# Nanobody changes against an N-acetylglutamate synthase

The target is a GNAT-family N-acetylglutamate synthase from Chitinimonas taiwanensis, possibly one domain of it.

Target sequence: MVQLRAAHERDLTELASLAGELGYPLAPAIISANLLQIVTRPEHCLLVACDAEDRAIAFLHAYQRISLASVPSVEIAGLVVAADWRGQGVGRRLILALQDWASQHGVMVLRLRSNVQREDAHRFYQQLGFRVSKTQLALVKNL

Starting nanobody, numbered sequentially along its chain: QVQLQESGGGLVQAGGSLRLSCAASGNTFGSDAMGWYRQAPGKEREFVAAINSARITTYADSVKGRFTISRDNAKNTVYLQMNSLKPEDTAVYYCASVFNGYWGQGTQVTVSS

Computed backbone of the complex, before any changes:
């Protein structure tokens, strides 16, 4: 059975592998540092879904977003389900748990950004009640 | 089972320094992320600093640059060096296992102006 829980340091290997499936392969040391920062801050939520052996097979990372020009929201930074576990409702269960977390913090809006080419992800979110609000460029400047 | 015992608290004048220690006993220490939290009267417990087994650290913004967390795995001890102390740092300081939910009993730090 799949169980949801908060992320733990023991999940590091699985989290690094799952982050690589998003197209962002990072060294385990970088994932470890990010994990420590995330779990020590109350405005962040990092959940894992685990198999029967308590091995993480999915994660959802979200945080409370404050912006001058918009209502407070919870932004989904990443949602990954391992390939062998897709299509079994794991992603839906993680989103439902996030909705509870957001409500406990008094936030009624969930947001995310998704690559326009990810049509399967867009269908998944739309079936959960998300709708497209805008299309925009993601720009970066390294300092 | 892990037991955590803080020491090194006390009364100090603003601008002064203290070093807190947290000794762990019981099963394993060296693979745990360890942290310091604090609670002032009438306030919620807040995060201060943490260090993982690879010695990667993170700090609350209010203490960054003034406090340093470190660990000695041979002694199963985590330390918090507190410099440039302010009256706002007055609190009970708790040592904790970040992921596993073990807490010490706390040590009082009082910073007088």
């Amino acid at each position: 059975m799949v169980q949801l829980r908060a992320a733990h340091e023991r999940d590091l290997t699985e989290l690094a592998s799952l982050a690589g499936e998003l197209g962002y392969p990072l060294a385990p040391a970088i994932i470890s540092a990010n994990l420590l920062q995330i779990v020590t801050r109350p405005e962040h939520c990092l959940l894992v879904a685990c198999d029967a052996e308590d091995r993480a097979i999915a994660f959802l990372h979200a945080y409370q977003r404050i912006s001058l020009a918009s209502v407070p929201s919870v932004e989904i930074a990443g949602l990954v389900v391992a390939a062998d576990w897709r299509g079994q409702g794991v992603g839906r269960r993680l989103i439902l748990a996030l909705q509870d977390w957001a409500s406990q913090h008094g936030v009624m809006v969930l947001r995310l950004r998704s690559n326009v080419q990810r049509e399967d992800a867009h269908r998944f979110y739309q079936q959960l009640g998300f709708r497209v609000s805008k299309t925009q460029l993601a720009l970066v400047k390294n300092l | 089972q892990v037991q955590l015992q803080e020491s090194g608290g006390g009364l100090v004048q603003a601008g002064g320094s203290l070093r807190l220690s947290c000794a762990a006993s019981g099963n394993t220490f060296g693979s745990d992320a360890m942290g310091w939290y604090r609670q002032a009267p009438g306030k919620e417990r807040e995060f201060v600093a943490a260090i993982n087994s690879a010695r990667i650290t993170t700090y609350a913004d209010s203490v960054k640059g003034r406090f340093t967390i470190s660990r000695d795995n041979a002694k199963n001890t985590v330390y918090l060096q507190m410099n440039s102390l302010k009256p706002e740092d007055t609190a009970v300081y708790y040592c904790a296992s970040v992921f596993n939910g073990y807490w010490g009993q706390g040590t009082q730090v009082t910073v007088s102006s």

All structures and binding effects here are computed predictions; none is measured.

## The loops facing the target's Glu9 and Leu36

How do D32Y and F99M fare against the starting design, the first reference? The binder's Asp32 grazes the target's Glu9, while its Phe99 rests against target His8, Glu9, Leu35 and Val39. Predicted binding is greatly reduced, and the variant cannot be placed reliably. Flexible methionine may be a poor substitute for a flat ring.

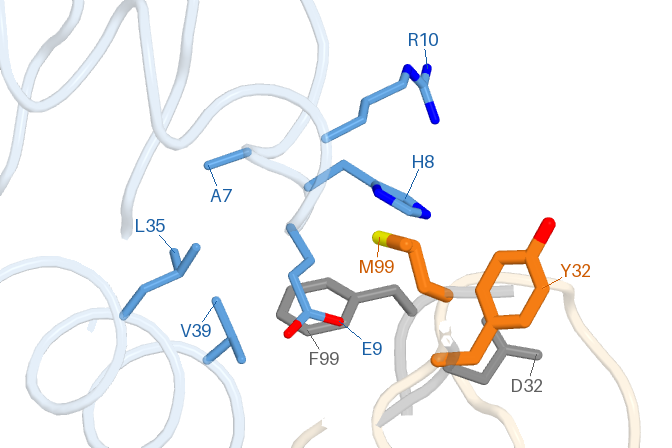
F99M and D32Y on the reference pose, with old side chains gray, new ones orange, and target residues, including His8, Glu9, Leu35 and Val39, blue. The close-ups each come from a single predicted structure, whose polar contacts are dashed; the text follows the consensus of the predictions, so the two can differ.

What about N52R with Y59T? In CDR2, Asn52 hydrogen-bonds to the target's Ser32 and touches its Leu36; Tyr59's backbone bonds to target Arg41. The variant is far inferior by the score and has no dependable pose. Arginine may be too long for asparagine's place.

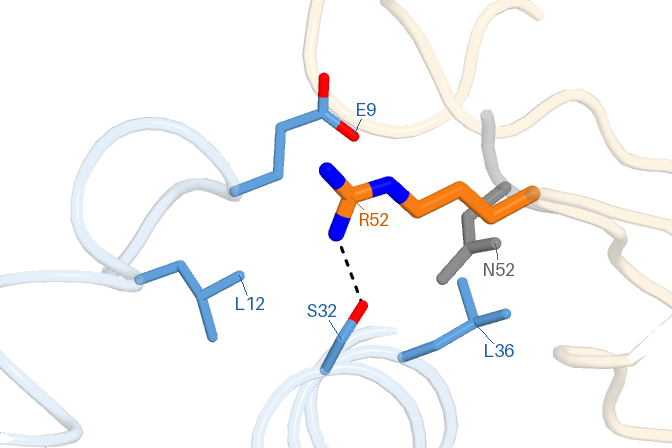
N52R near target Ser32 and Leu36.

What happens with A33G and F99L? The binder's Ala33 makes a backbone hydrogen bond to target Glu9, a residue the binder's Phe99 also touches. A much weaker binder is expected, with its placement uncertain. Glycine could loosen CDR1, and leucine offers less surface than phenylalanine.

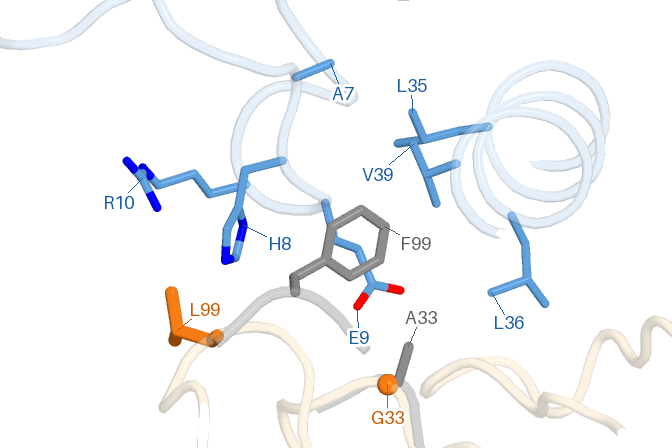
F99L and A33G on the reference pose, near target Glu9, Leu35 and Val39.

How does S31A combine with N52Q? The binder's Ser31 brushes target Glu9, and its Asn52 bonds to target Ser32. Predicted binding is sharply reduced, and no clear pose emerges. Glutamine keeps the amide, but its extra carbon may misplace it.

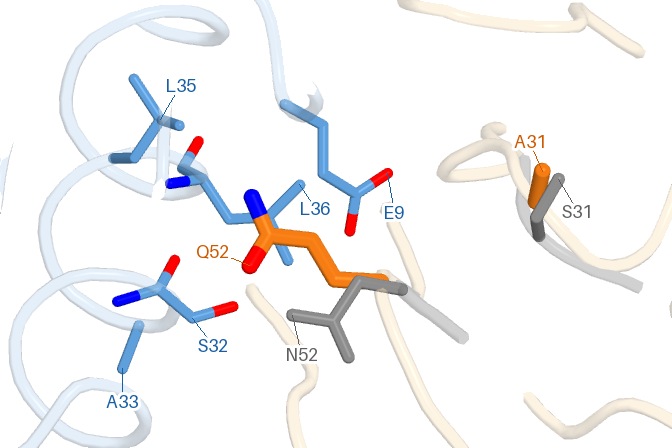
N52Q and S31A on the reference pose, near target Glu9, Ser32 and Leu36.

What follows from Y59G and F99L? These replace the binder's tyrosine that bonds to target Arg41 and its ring beside target Leu35 and Val39. The variant is far inferior by the score, without a settled position. Glycine can still form backbone bonds, so suspicion falls again on the lost Phe99, though added flexibility could matter.

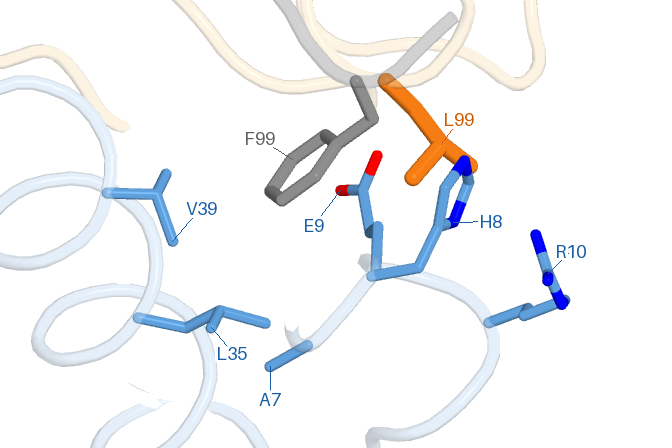
F99L on the reference pose, near target His8, Leu35 and Val39.

And A50L with Y59F? The binder's Ala50 sits against target Leu36, and its Tyr59 reaches target Arg41 through the backbone. This is expected to be a far weaker binder, and its docking is unresolved. Since phenylalanine closely resembles tyrosine, crowding by the larger Leu50 seems the likelier cause.

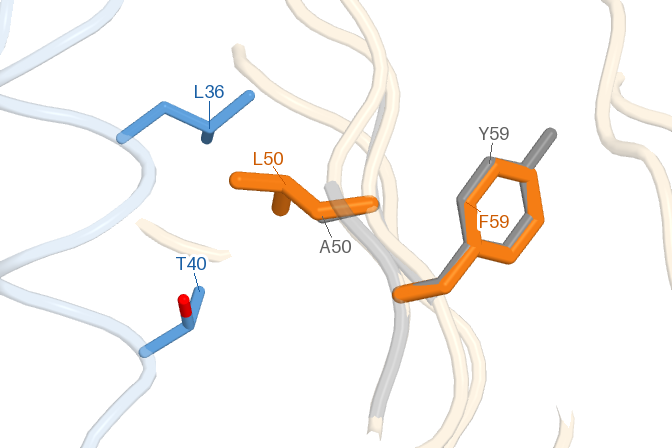
A50L and Y59F on the reference pose, near target Leu36 and Thr40.

What do N52H and N100K do? Both binder asparagines make hydrogen bonds, Asn52 to target Ser32 and Asn100, in CDR3, to target His8. Predicted binding is heavily reduced, leaving no trustworthy pose. Position 52 may need asparagine's compact shape, although lysine could share the blame.

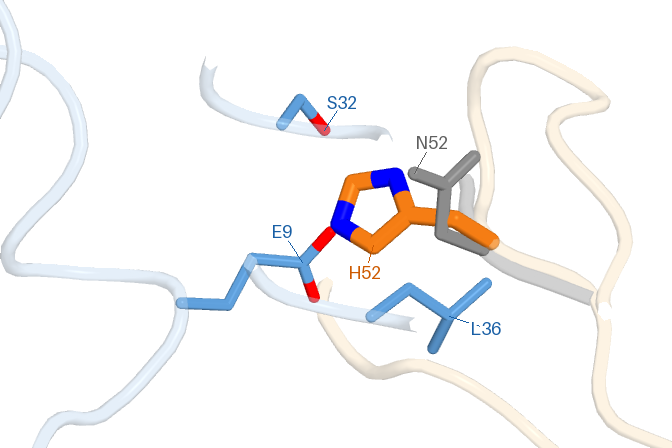
N52H on the reference pose, near target Glu9, Ser32 and Leu36.

## The edges of CDR1 and CDR2

Where do I51T and S53D lead? The binder's Ile51 only skims target Leu36, and its Ser53 skims target Glu9. The variant is expected to bind much more weakly and finds no reliable position. Aspartate may repel Glu9, while threonine could weaken the loop's hydrophobic support.

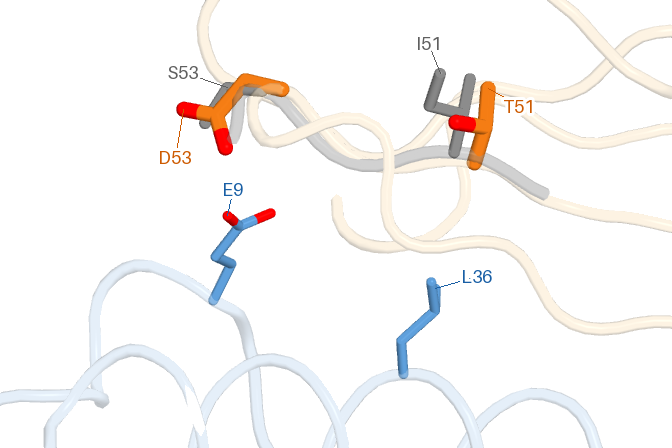
S53D and I51T near target Glu9 and Leu36.

How do S31N and T57I compare with the reference? The binder's Ser31 and Thr57 make marginal contact with target Glu9 and Leu36, respectively. The pair is far inferior by the score and yields no convincing pose. Such light contacts do not explain the loss.

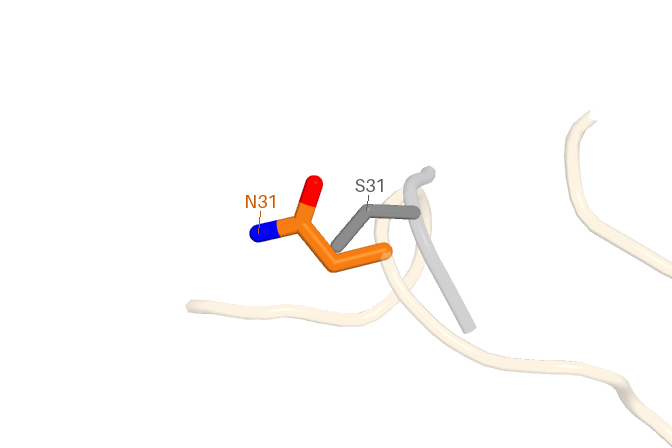
S31N on the reference pose, with no target residue close enough to draw.

What about S31A alongside T58D? The binder's Ser31 borders target Glu9, while its Thr58 lies against target Leu36 and Gln37 and hydrogen-bonds to Arg41. Predicted binding is strongly reduced, with the pose in doubt. Aspartate might have paired with Arg41, but a charge against Leu36 may be costly.

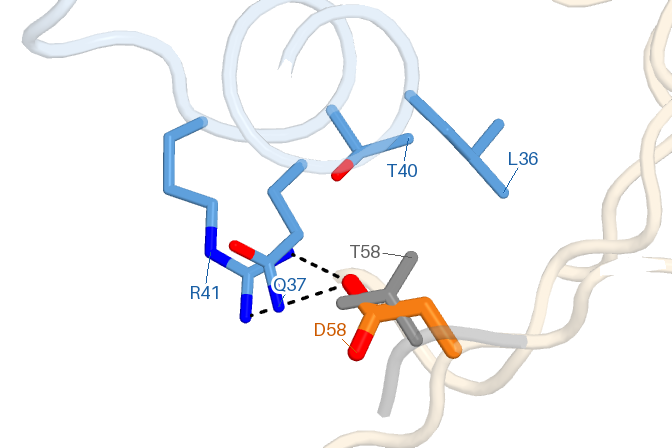
T58D near target Leu36, Gln37, Thr40 and Arg41.

What comes of T57V and F99R? The binder's Thr57 brushes target Leu36, and its Phe99 covers target Leu35 and Val39. A far weaker binder is expected, again with no firm placement. Charged arginine probably suits those hydrophobic side chains poorly.

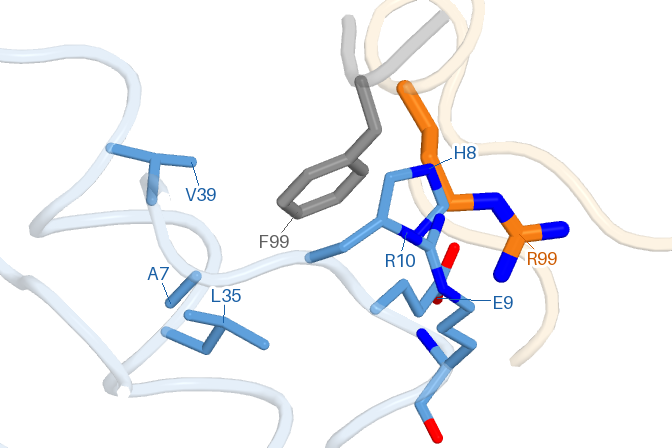
F99R on the reference pose, near target Glu9, Leu35 and Val39.

## CDR2 and CDR3 along the target's helix

What if I56Y and N100Y bring in tyrosines? The binder's Ile56 touches target Ala33, and its Asn100 bonds to target His8. Predicted binding is essentially unchanged, and the reference stays. Tyr56 still meets that alanine, while Tyr100 leans against His8 in place of the hydrogen bond. Both positions seem to have room for a ring.

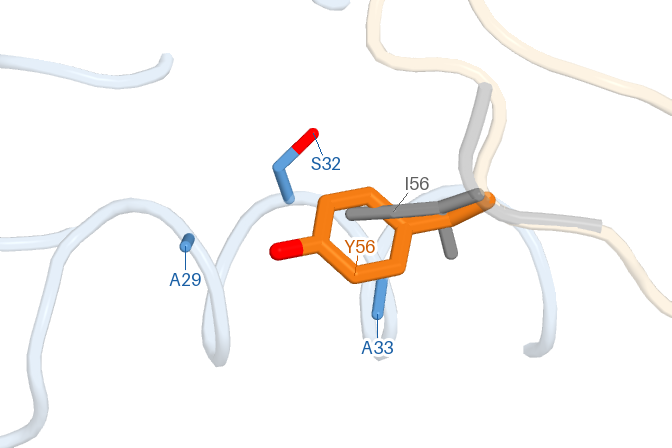
I56Y near target Ala29, Ser32 and Ala33.

How do A54L and T58N fare? The binder's Ala54 has no steady contact; its Thr58 touches target Leu36 and Gln37 and bonds to Arg41. Predicted binding is improved, and this variant becomes the reference.

Asn58 keeps the Leu36 and Gln37 contacts but hydrogen-bonds to target Thr40, and Leu54 grazes target Glu9 and Ser32. The binder's Val98 now meets target Val39, while its Tyr59 loses the bond to Arg41. The nanobody may sit in a slightly better fit, though neither change can be credited alone.

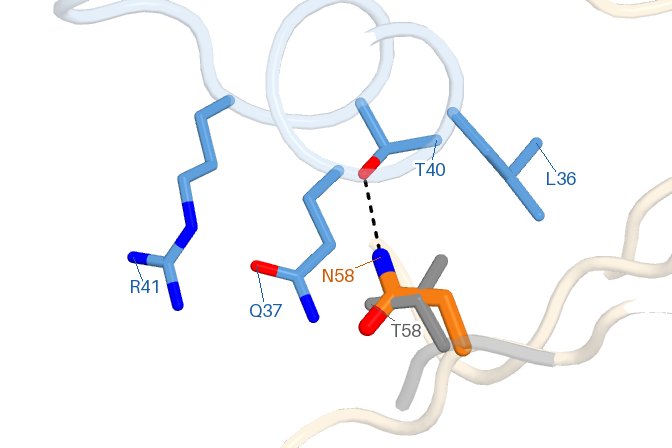
T58N near target Leu36, Gln37, Thr40 and Arg41.

What do L54N and F99I do to this reference? The binder's Leu54 lightly touches target Glu9 and Ser32, and its Phe99 spans target His8, Glu9, Leu35 and Val39. The variant is far inferior by the score, with no assured pose. Isoleucine is hydrophobic, but its branched shape probably cannot cover the same patch.

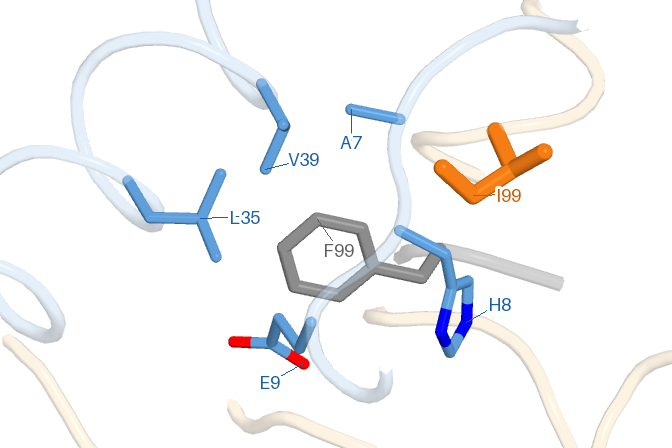
F99I near target His8, Glu9, Leu35 and Val39.

And A33T with F99E? The binder's Ala33 bonds through its backbone to target Glu9, which the binder's Phe99 also contacts. Predicted binding is severely reduced, and the complex is ill-defined. Glutamate would put a negative charge beside both Glu9 and a hydrophobic patch, while threonine may add crowding.

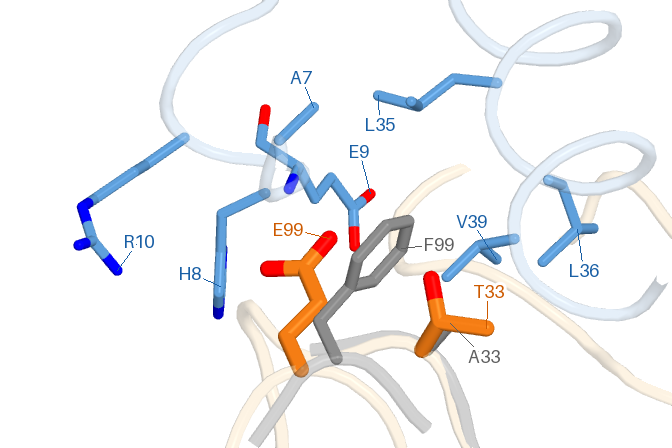
F99E and A33T on the reference pose, near target Glu9, Leu35 and Val39.

What is the effect of N58A and N100D? The binder's Asn58 touches target Leu36 and Gln37 and bonds to Thr40; its Asn100 both bonds to and rests against target His8. The variant is expected to be a weaker binder. Ala58 retains only the Leu36 contact, whereas Asp100 keeps the His8 hydrogen bond, though not the packing. The shortened side chain at 58 is the likelier cause.

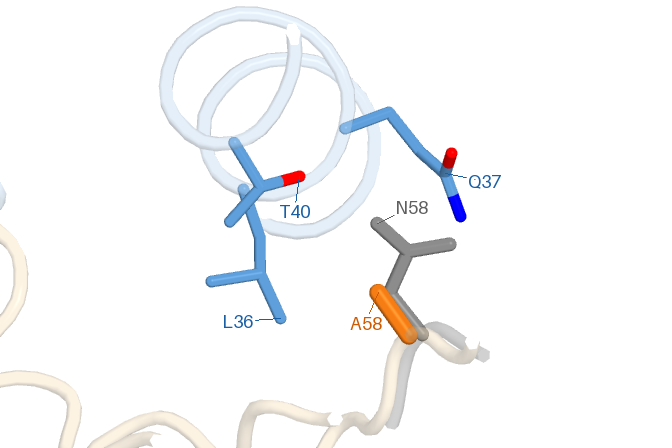
N58A near target Leu36, Gln37 and Thr40.

## Around the target's His8 and Glu9

What happens when N100D comes with D32L? The binder's Asn100 engages target His8, and its Asp32 holds a negative charge close to target Glu9. This variant is superior by the score and takes over as the reference.

Asp100 both bonds to and rests against His8. Leu32 just brushes Glu9, and the binder's Ala33 loses its backbone bond to that residue. Relief of charge repulsion plausibly helps, although the changes are not separated. Removing the charge is no guarantee, given the earlier variant carrying D32Y and F99M.

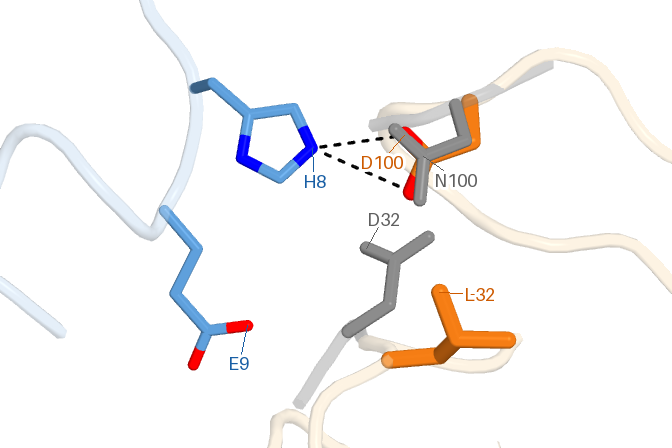
N100D and D32L near target His8 and Glu9.

How about S31D and S53E? The binder's Ser31 grazes target Glu9, and its Ser53 now hydrogen-bonds to Glu9 through both backbone and side chain. Predicted binding is greatly reduced.

Asp31 still only grazes Glu9, but Glu53 trades those bonds for a like charge next to it. The binder's Asp100 also ends up near Glu9, and its Val98 leaves target Val39, although its Ala33 regains the backbone bond. Repulsion is the probable cause, consistent with the earlier variant carrying S53D.

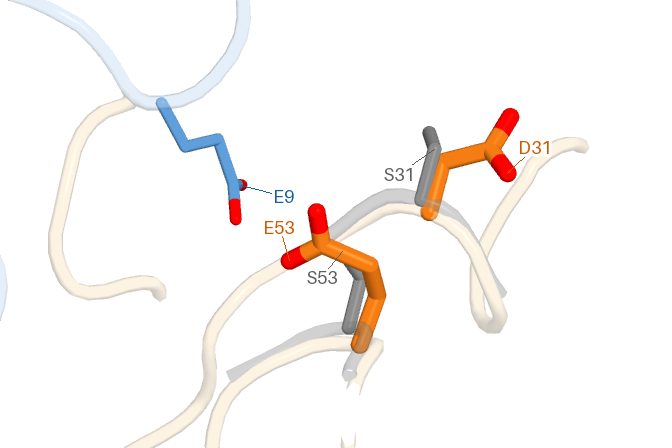
S53E and S31D near target Glu9.

## What this target wants

The best design carries D32L, A54L, T58N and N100D. It has a confidently modelled interface and is expected to be a much stronger binder than the start.

Final sequence: QVQLQESGGGLVQAGGSLRLSCAASGNTFGSLAMGWYRQAPGKEREFVAAINSLRITNYADSVKGRFTISRDNAKNTVYLQMNSLKPEDTAVYYCASVFDGYWGQGTQVTVSS

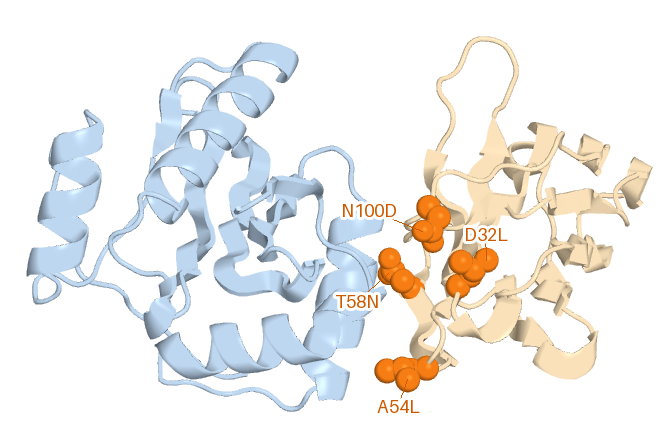
The final complex, with the target pale blue, the binder pale orange and the changed side chains as orange spheres.

The predictions favor keeping the binder's Phe99 against target His8, Glu9, Leu35 and Val39, with the binder's Val98 also on Val39. Around target Leu36, they favor a small Ala50 and compact amides, Asn52 bonding to target Ser32 and Asn58 to target Thr40. The binder's framework Phe47 also rests on Thr40. Every variant replacing Phe99 or Asn52 is far inferior by the score, though each includes a second change.

Near target Glu9, the predictions favor a hydrogen-bonding Ser53 and uncharged Leu32 and Leu54 on the binder. Binder position 56 appears to accept isoleucine or tyrosine against target Ala33, and position 100 accepts asparagine, aspartate or tyrosine against target His8. The changes to avoid are losing the ring at 99, adding bulk at 50 or 52, shortening 58, and placing acidic side chains right beside Glu9, especially at 53.